Design review of a minibinder against a bacterial RelE/StbE family toxin

The starting design is a helical minibinder of 84 residues that rests its first and third helices against a bacterial RelE/StbE family addiction module toxin. Every structure and binding outcome described here is a computational prediction, not a measurement.

Target sequence: MIKSFADSETEKIWKGYKSSKLPPEIHKRAFAKLLIINSAEKEDDLRIPPGNKFEHLLGDLKDYYSIRINNQWRIQFKFLNNEAYEVQIVDYH

Starting design: MKEIFKMVLNILKFLEEALDKGKDQDDVLDEAYEYLRKIVKDYVDKEDFDDVFTAFQILYRRMGYEKFKEEVKKQIKELEEKLQ

Co-folded model of the target and the binder:
Amino acid sequence: MIKSFADSETEKIWKGYKSSKLPPEIHKRAFAKLLIINSAEKEDDLRIPPGNKFEHLLGDLKDYYSIRINNQWRIQFKFLNNEAYEVQIVDYH
Amino acid sequence: MKEIFKMVLNILKFLEEALDKGKDQDDVLDEAYEYLRKIVKDYVDKEDFDDVFTAFQILYRRMGYEKFKEEVKKQIKELEEKLQ
């Protein structure tokens, strides 16, 4: 379950509002990926489908994970006790 | 965003009907996927459809039949309020 967002633009997408700062072409895909994150109980749930390119991040972000929206955009989040925190759509370029 | 909310709502309403009729619990999501995919294939992006179904498959596995049936009804109500 998603418990918090790291920015207002990601929260807008989850709530069904459009974002002027995020590309309109990713809004629907981002919402579908957020549904997967909200449903997940454990890390293994996020490895399916394989197109998620599920990653455990390194270094300063070692408590964080990501799943892929497209070649440029990912969703970054903490995942703990079947809950997601600090969920954020991030530019990977 | 209304387009993906409408797609999710259509999926949930199909599932609600099947679950209320006492469809076989093990097959309900597989049967819904095969049926709905054929109907909506020209109207929705397949990757988005598959992602939404993945979310519901995870919920069903996590919650079990009775809790999932209740969750479907809850999500229908929430989405209908957002589309109002």

Target residues are marked as such, and all others belong to the binder. Met1, Ile4 and Phe5 gather around target Phe31, while Glu3 pairs with target Lys28. Asp45, Glu47, Asp48 and Asp51 form an acidic patch opposite target Arg29 and Lys33. Helix 3 then runs over target Leu35, Ile36 and Ser39, placing Arg61 and Arg62 by the target's acidic Asp45 and Glu41. Each step modifies the incumbent, the best design so far, and is judged against it.

Step 1 makes the substitutions Glu47→Met, Asp48→Asn, Ala55→Asp and Ile58→Val. Both original acids pair with target Arg29, Ala55 lies against target Leu35 and Ile36, and Ile58 meets target Ser39 and Asp45. Predicted binding is greatly reduced, and the binder has no reliable placement. Losing salt bridges while pushing a charge against hydrophobic residues is a plausible cause.

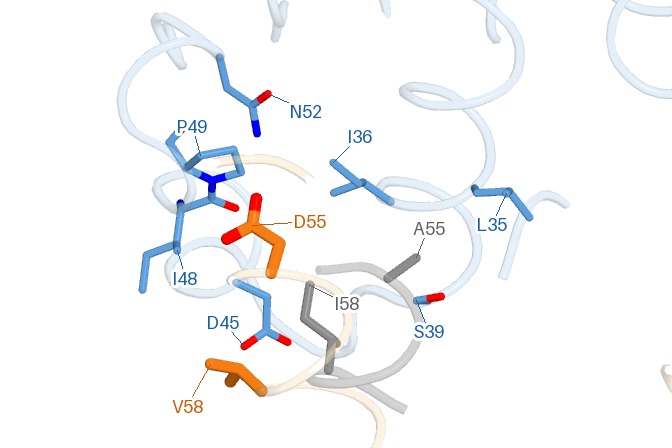
Ile58→Val and Ala55→Asp are overlaid on the earlier pose near target Leu35, Ile36 and Ser39, with old side chains gray, new ones orange and target residues blue. Dashes in these pictures mark polar contacts in a single prediction; only those that persist from model to model count as bonds in the text.

Step 2 pairs Glu47→Pro with Leu59→Phe, replacing a salt bridge partner of target Arg29 and a neighbor of target Ser39. The variant is predicted to bind worse. Phe59 still meets that serine, but Pro47 only grazes the arginine. Binder Asp45 also loses its salt bridge, and Ala55 its backbone hydrogen bond to target Ser39, suggesting that helix 3 sits less well.

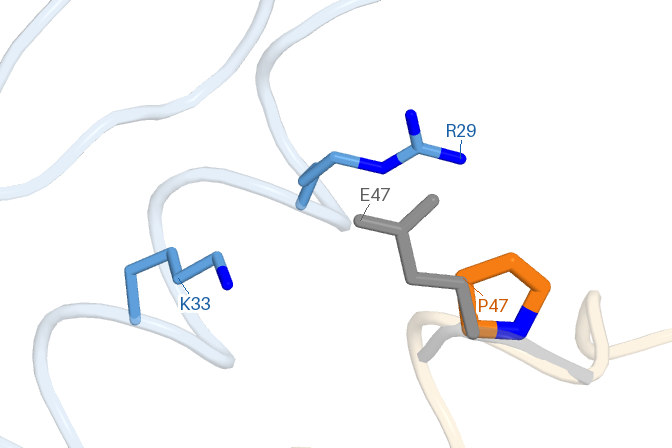
Glu47→Pro is shown beside target Arg29 and Lys33.

Step 3 tries Val52→Gln and Arg62→His. Val52 touches target Leu35, while Arg62 lies along target Glu41 and hydrogen-bonds to the backbone of target Ser39. The pair is computed to be strongly unfavorable, leaving no dependable pose. Glutamine may be too polar for its spot, and histidine too short to reach that backbone.

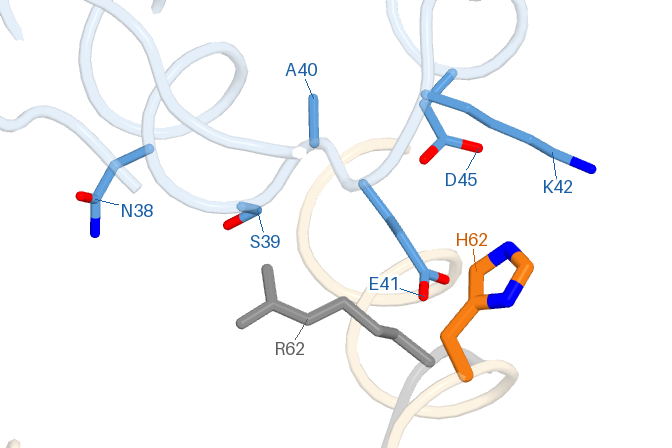
Arg62→His is overlaid on the earlier pose near target Ser39 and Glu41.

Step 4 combines Phe5→Leu, Lys23→Glu, Lys38→Asp and Lys82→Met. Phe5 contacts target Gly16 and Phe31, Lys82 brushes target Trp14 and Lys15, and the other lysines make no lasting contact. The set is predicted to boost binding and becomes the incumbent. Leu5 keeps the same partners, and Met82 in helix 4 settles against target Lys15. Added nonpolar contact may help, as may less positive charge facing a basic surface, but no substitution can be credited alone.

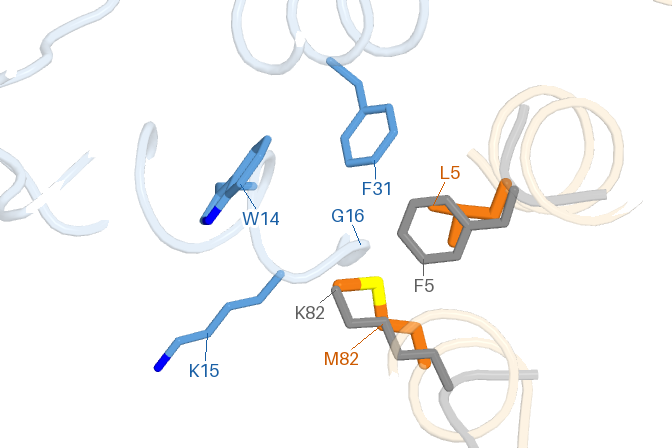
Phe5→Leu and Lys82→Met appear with target Trp14, Lys15, Gly16 and Phe31.

Step 5 introduces Glu47→Trp, Ile58→Tyr, Arg62→Asn and Met82→Arg. Glu47 now bridges target Arg29 and Lys33, Ile58 and Arg62 flank target Ser39, and Met82 meets target Lys15. This variant is predicted to bind far worse and cannot be placed with confidence. Lost polar contacts and bulky rings on helix 3 could both contribute.

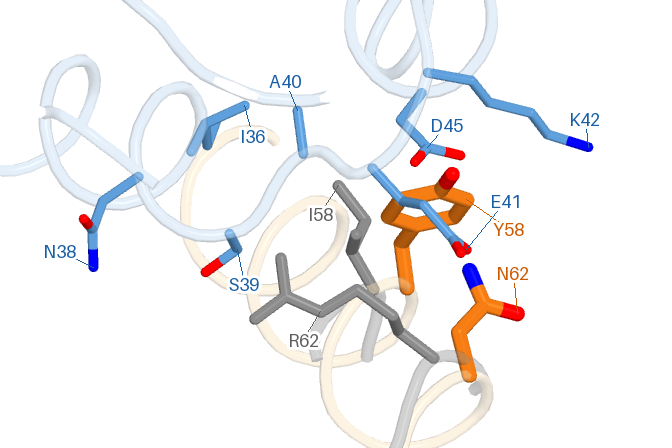
Ile58→Tyr and Arg62→Asn are overlaid on the earlier pose near target Ser39, Glu41 and Asp45.

Step 6 makes Ile4→Glu, Glu47→Gly, Asp51→Gln and Leu59→Ala. Ile4 rests on target Lys28 and Phe31, both acids pair with target Lys33, and Leu59 skims target Ser39. Predicted binding is sharply reduced, with no trustworthy pose. The set probably weakens the hydrophobic cluster and the acidic patch together.

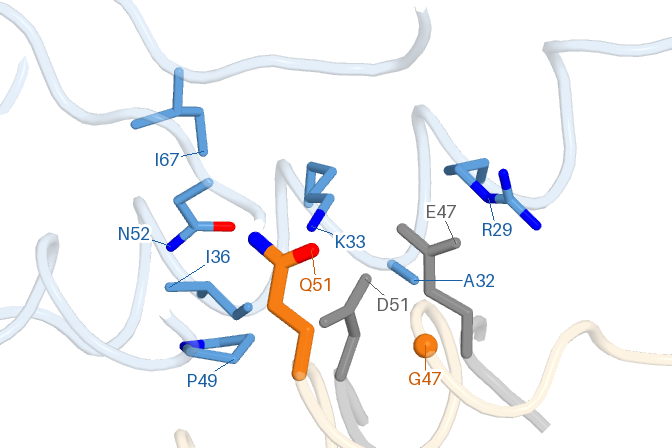
Asp51→Gln and Glu47→Gly are overlaid on the earlier pose near target Arg29 and Lys33.

Step 7 joins Leu5→Val to Asp51→Phe. Leu5 touches target Gly16 and Phe31, and Asp51 fits among target Ala32, Lys33 and Ile36. Together they are predicted to diminish binding greatly, and no clear pose emerges. A phenyl ring may crowd the target helix, while valine may fall short of leucine's partners.

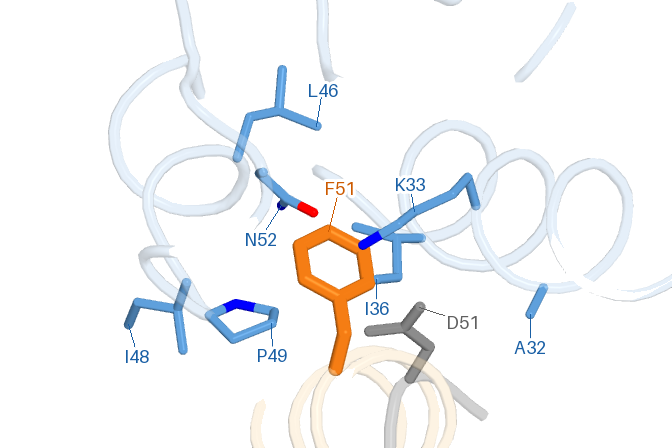
Asp51→Phe is overlaid on the earlier pose near target Ala32, Lys33 and Ile36.

Step 8 tests Leu5→Gln, beside target Gly16 and Phe31, with Val52→Leu, beside target Leu35. The result is computed to be highly unfavorable. Gln5 retains only target Phe31, Leu52 shifts to target Ala32, and Met1 loses target His27 and Phe31. Polarity at one position or bulk at the other seems to unsettle the hydrophobic cluster.

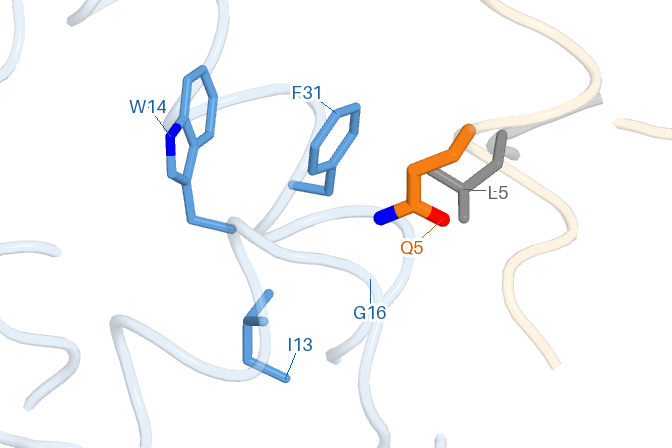
Leu5→Gln is shown with target Gly16 and Phe31.

Step 9 makes Glu47→Asp and Arg62→Gln, at residues that engage target Arg29 and Lys33 and target Ser39 and Glu41, respectively. Predicted binding is reduced. Asp47 hardly reaches target Arg29, and Gln62 trades the backbone hydrogen bond for one to target Asp45. Both side chains are shorter, so reach probably matters, since position 47 loses its salt bridges despite keeping its charge.

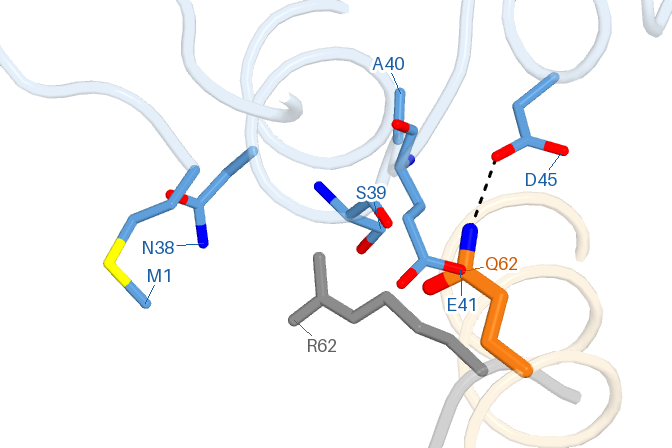
Arg62→Gln appears with target Ser39, Glu41 and Asp45.

Step 10 brings Met1→Leu and Leu59→Met. Met1 nestles among target Ile13, Gly16, His27 and Phe31, whereas Leu59 only grazes target Ser39. The exchange is predicted to diminish binding. Met59 meets the serine more fully, and Leu1 gives up target Ile13 for target Tyr17. Branched leucine may not extend into this site as flexible methionine does.

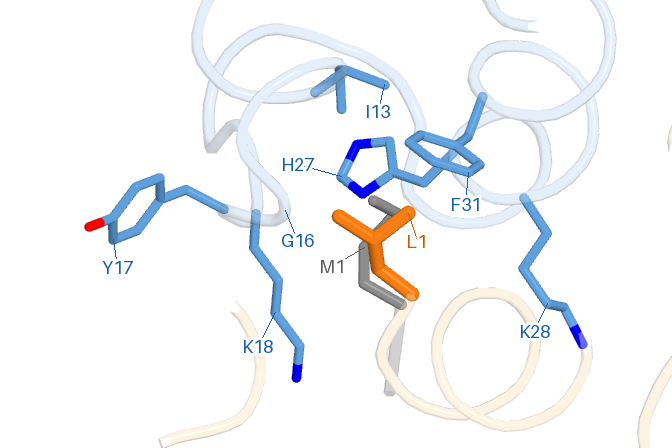
Met1→Leu is shown among target Ile13, Tyr17, His27 and Phe31.

Step 11 couples Glu47→Asp, opposite target Arg29 and Lys33, with Ile58→Lys, against target Ser39 and Asp45. The design is predicted to bind much worse, and its placement is uncertain. Because Asp47 accompanies a milder loss in step 9, suspicion falls on Lys58, whose charge may be poorly accommodated despite the nearby acid.

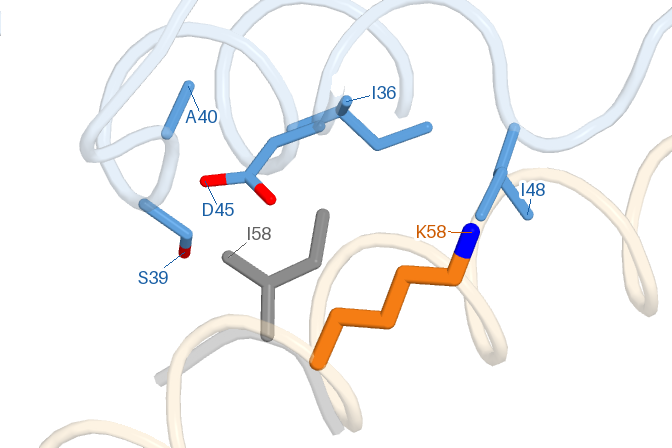
Ile58→Lys is overlaid on the earlier pose near target Ile36, Ser39 and Asp45.

Step 12 combines Lys2→Glu, Ile4→Leu, Tyr43→Glu and Asp51→Asn. Lys2 has no regular partner, Ile4 meets target Lys28 and Phe31, Tyr43 brushes that lysine, and Asp51 pairs with target Lys33. Predicted binding is essentially unchanged, so the incumbent stays. Leu4 keeps the same partners, and Asn51 lies against target Lys33 and Ile36 without a salt bridge. Size may matter more than charge at position 51, unless the added acids compensate.

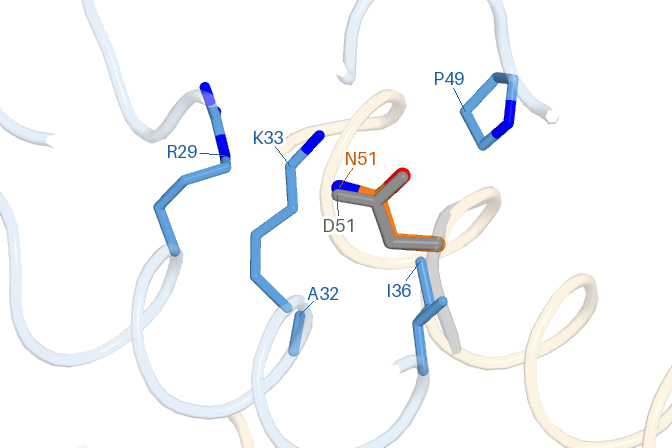
Asp51→Asn appears with target Ala32, Lys33 and Ile36.

Step 13 makes Leu5→Phe, Phe14→Tyr, Asp38→Lys and Gln75→Phe. Only Leu5 has steady contacts, with target Gly16 and Phe31. The set is computed to be very unfavorable and yields no credible pose. The contacts do not explain so large a loss, since the starting design also has Phe5 and Lys38.

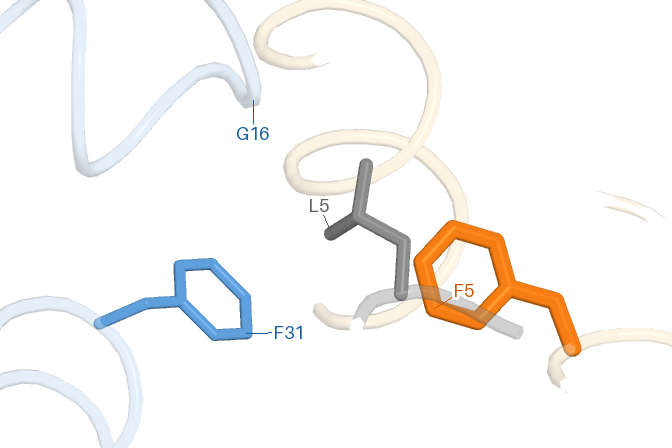
Leu5→Phe is overlaid on the earlier pose near target Gly16 and Phe31.

Step 14 pairs Val40→Tyr with Thr54→Ala. Val40 in helix 2 makes no lasting target contact, and Thr54 leans on target Ile36. Predicted binding is improved, and both substitutions are carried forward. Ala54 touches target Pro49, Leu59 regains target Ser39, and Tyr40 finds no steady target partner. The smaller alanine may let helix 3 sit closer, though tyrosine could act through the binder's fold.

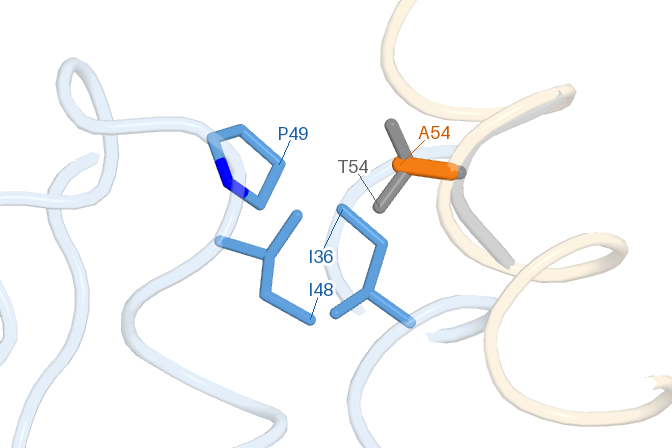
Thr54→Ala is shown with target Ile36, Ile48 and Pro49.

Step 15 tries Ile4→Leu, against target Lys28 and Phe31, and Val8→Leu, against target Leu35. This version is predicted to bind worse. Leu4 preserves its contacts, but Leu8 leaves target Leu35 for target Phe31. Since step 12 tolerates Leu4, extra bulk at position 8 is the likelier cause.

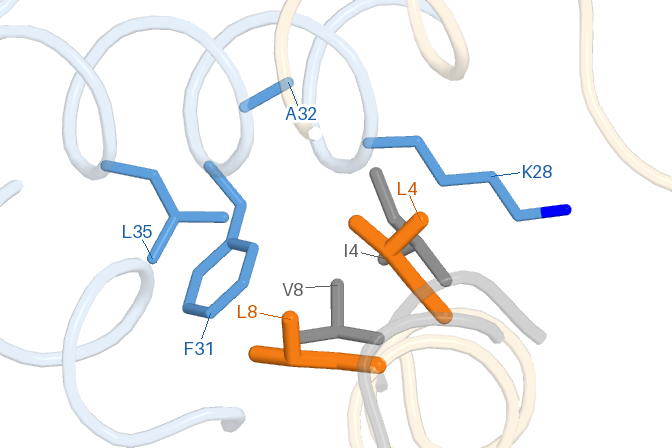
Ile4→Leu and Val8→Leu appear with target Lys28, Phe31 and Leu35.

Step 16 combines Ile4→Leu, at the same contact, with Arg37→Tyr, at a helix 2 position lacking a steady target partner. Predicted binding is about the same, and neither is kept. Leu4 again meets target Lys28 and Phe31 while Tyr37 adds no contact, consistent with one aliphatic side chain standing in for another.

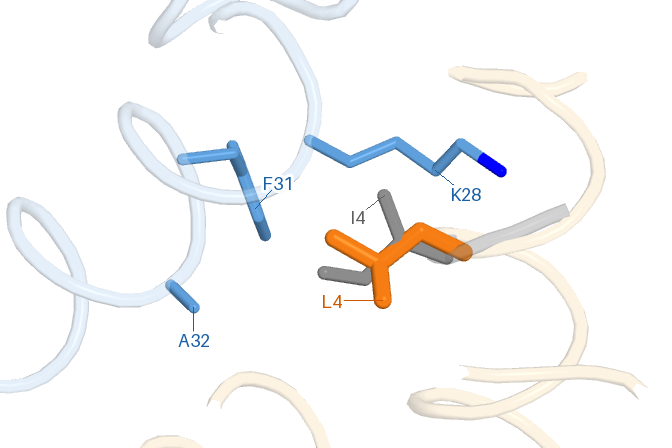
Ile4→Leu is shown beside target Lys28, Phe31 and Ala32.

Step 17 takes Ile4→Leu with Asp26→Asn, another helix 2 position off the interface. Predicted binding is effectively unchanged, and the incumbent remains. Leu4 holds isoleucine's contacts, and Met82 gains one with target Phe31 to no evident benefit. The two isomers appear interchangeable at position 4.

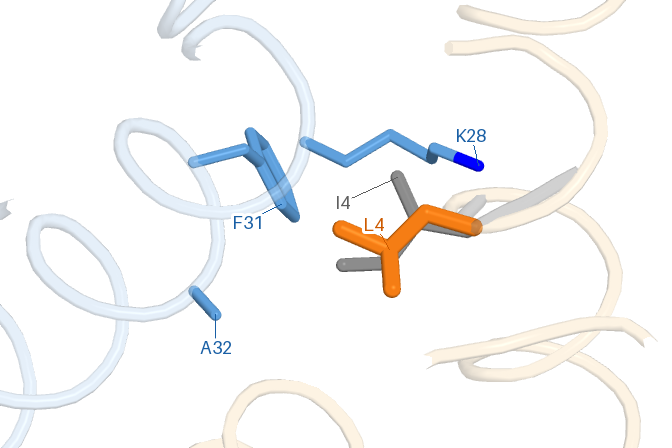
Target Lys28, Phe31 and Ala32 are drawn around Ile4→Leu.

Step 18 introduces Met1→Leu, Asp48→Tyr, Val52→Tyr and Arg62→Phe. The original residues' partners include target Ile13, Arg29, Leu35 and Ser39, respectively. The combination is predicted to diminish binding severely, with no convincing pose. The rings remove a salt bridge and a hydrogen bond donor, and probably crowd the face of helix 3.

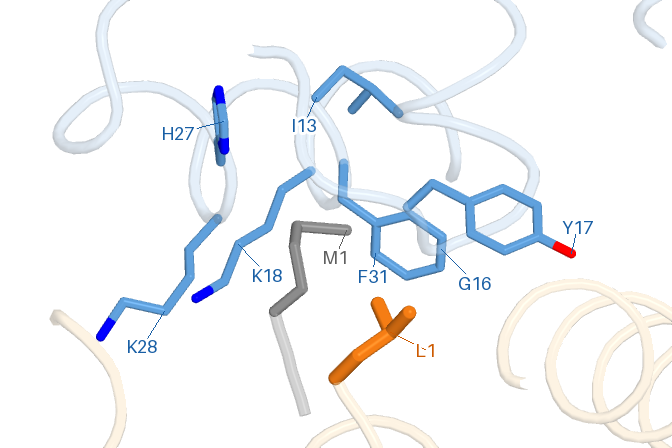
Met1→Leu is overlaid on the earlier pose near target Ile13, His27 and Phe31.

The best design comes from step 14 and is predicted to bind far better than the start, with a confidently modelled interface. It carries Phe5→Leu, Lys23→Glu, Lys38→Asp, Val40→Tyr, Thr54→Ala and Lys82→Met.

Final design: MKEILKMVLNILKFLEEALDKGEDQDDVLDEAYEYLRDIYKDYVDKEDFDDVFAAFQILYRRMGYEKFKEEVKKQIKELEEMLQ

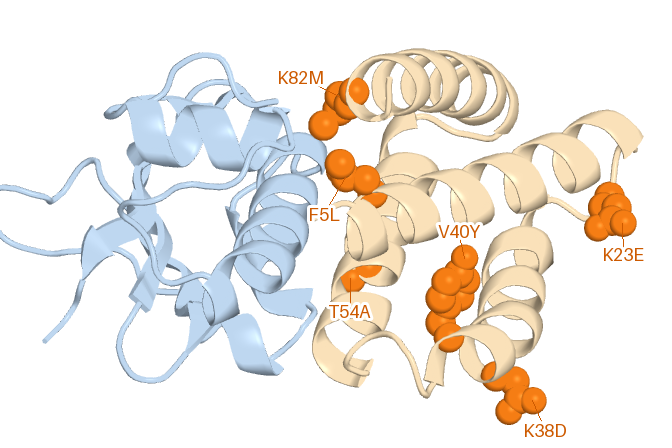
The final complex shows the target in pale blue, the binder in pale orange and side chains that differ from the start as orange spheres.

Because every step changes several residues, preferences at single positions remain inferences. The predictions favor a hydrophobic cluster around target Phe31, with methionine at binder position 1, isoleucine or leucine at 4 and leucine at 5, plus Met82 against target Lys15. Along target Leu35, Ile36 and Pro49 they favor compact side chains, namely valine at 8 and 52 and alanine at 54 and 55, followed by aliphatic Ile58 and Leu59 over target Ser39.

Around that center, the predictions favor complementary charges with enough reach. Glu47, Asp48 and binder Asp45 face the basic patch of target Arg29 and Lys33, Arg61 pairs with target Asp45, and Arg62 reaches the backbone of target Ser39. Position 51 appears to accept aspartate or asparagine. They disfavor shortening Glu47 or Arg62, putting polar or charged groups into the hydrophobic contacts, and adding large rings to the binding face of helix 3.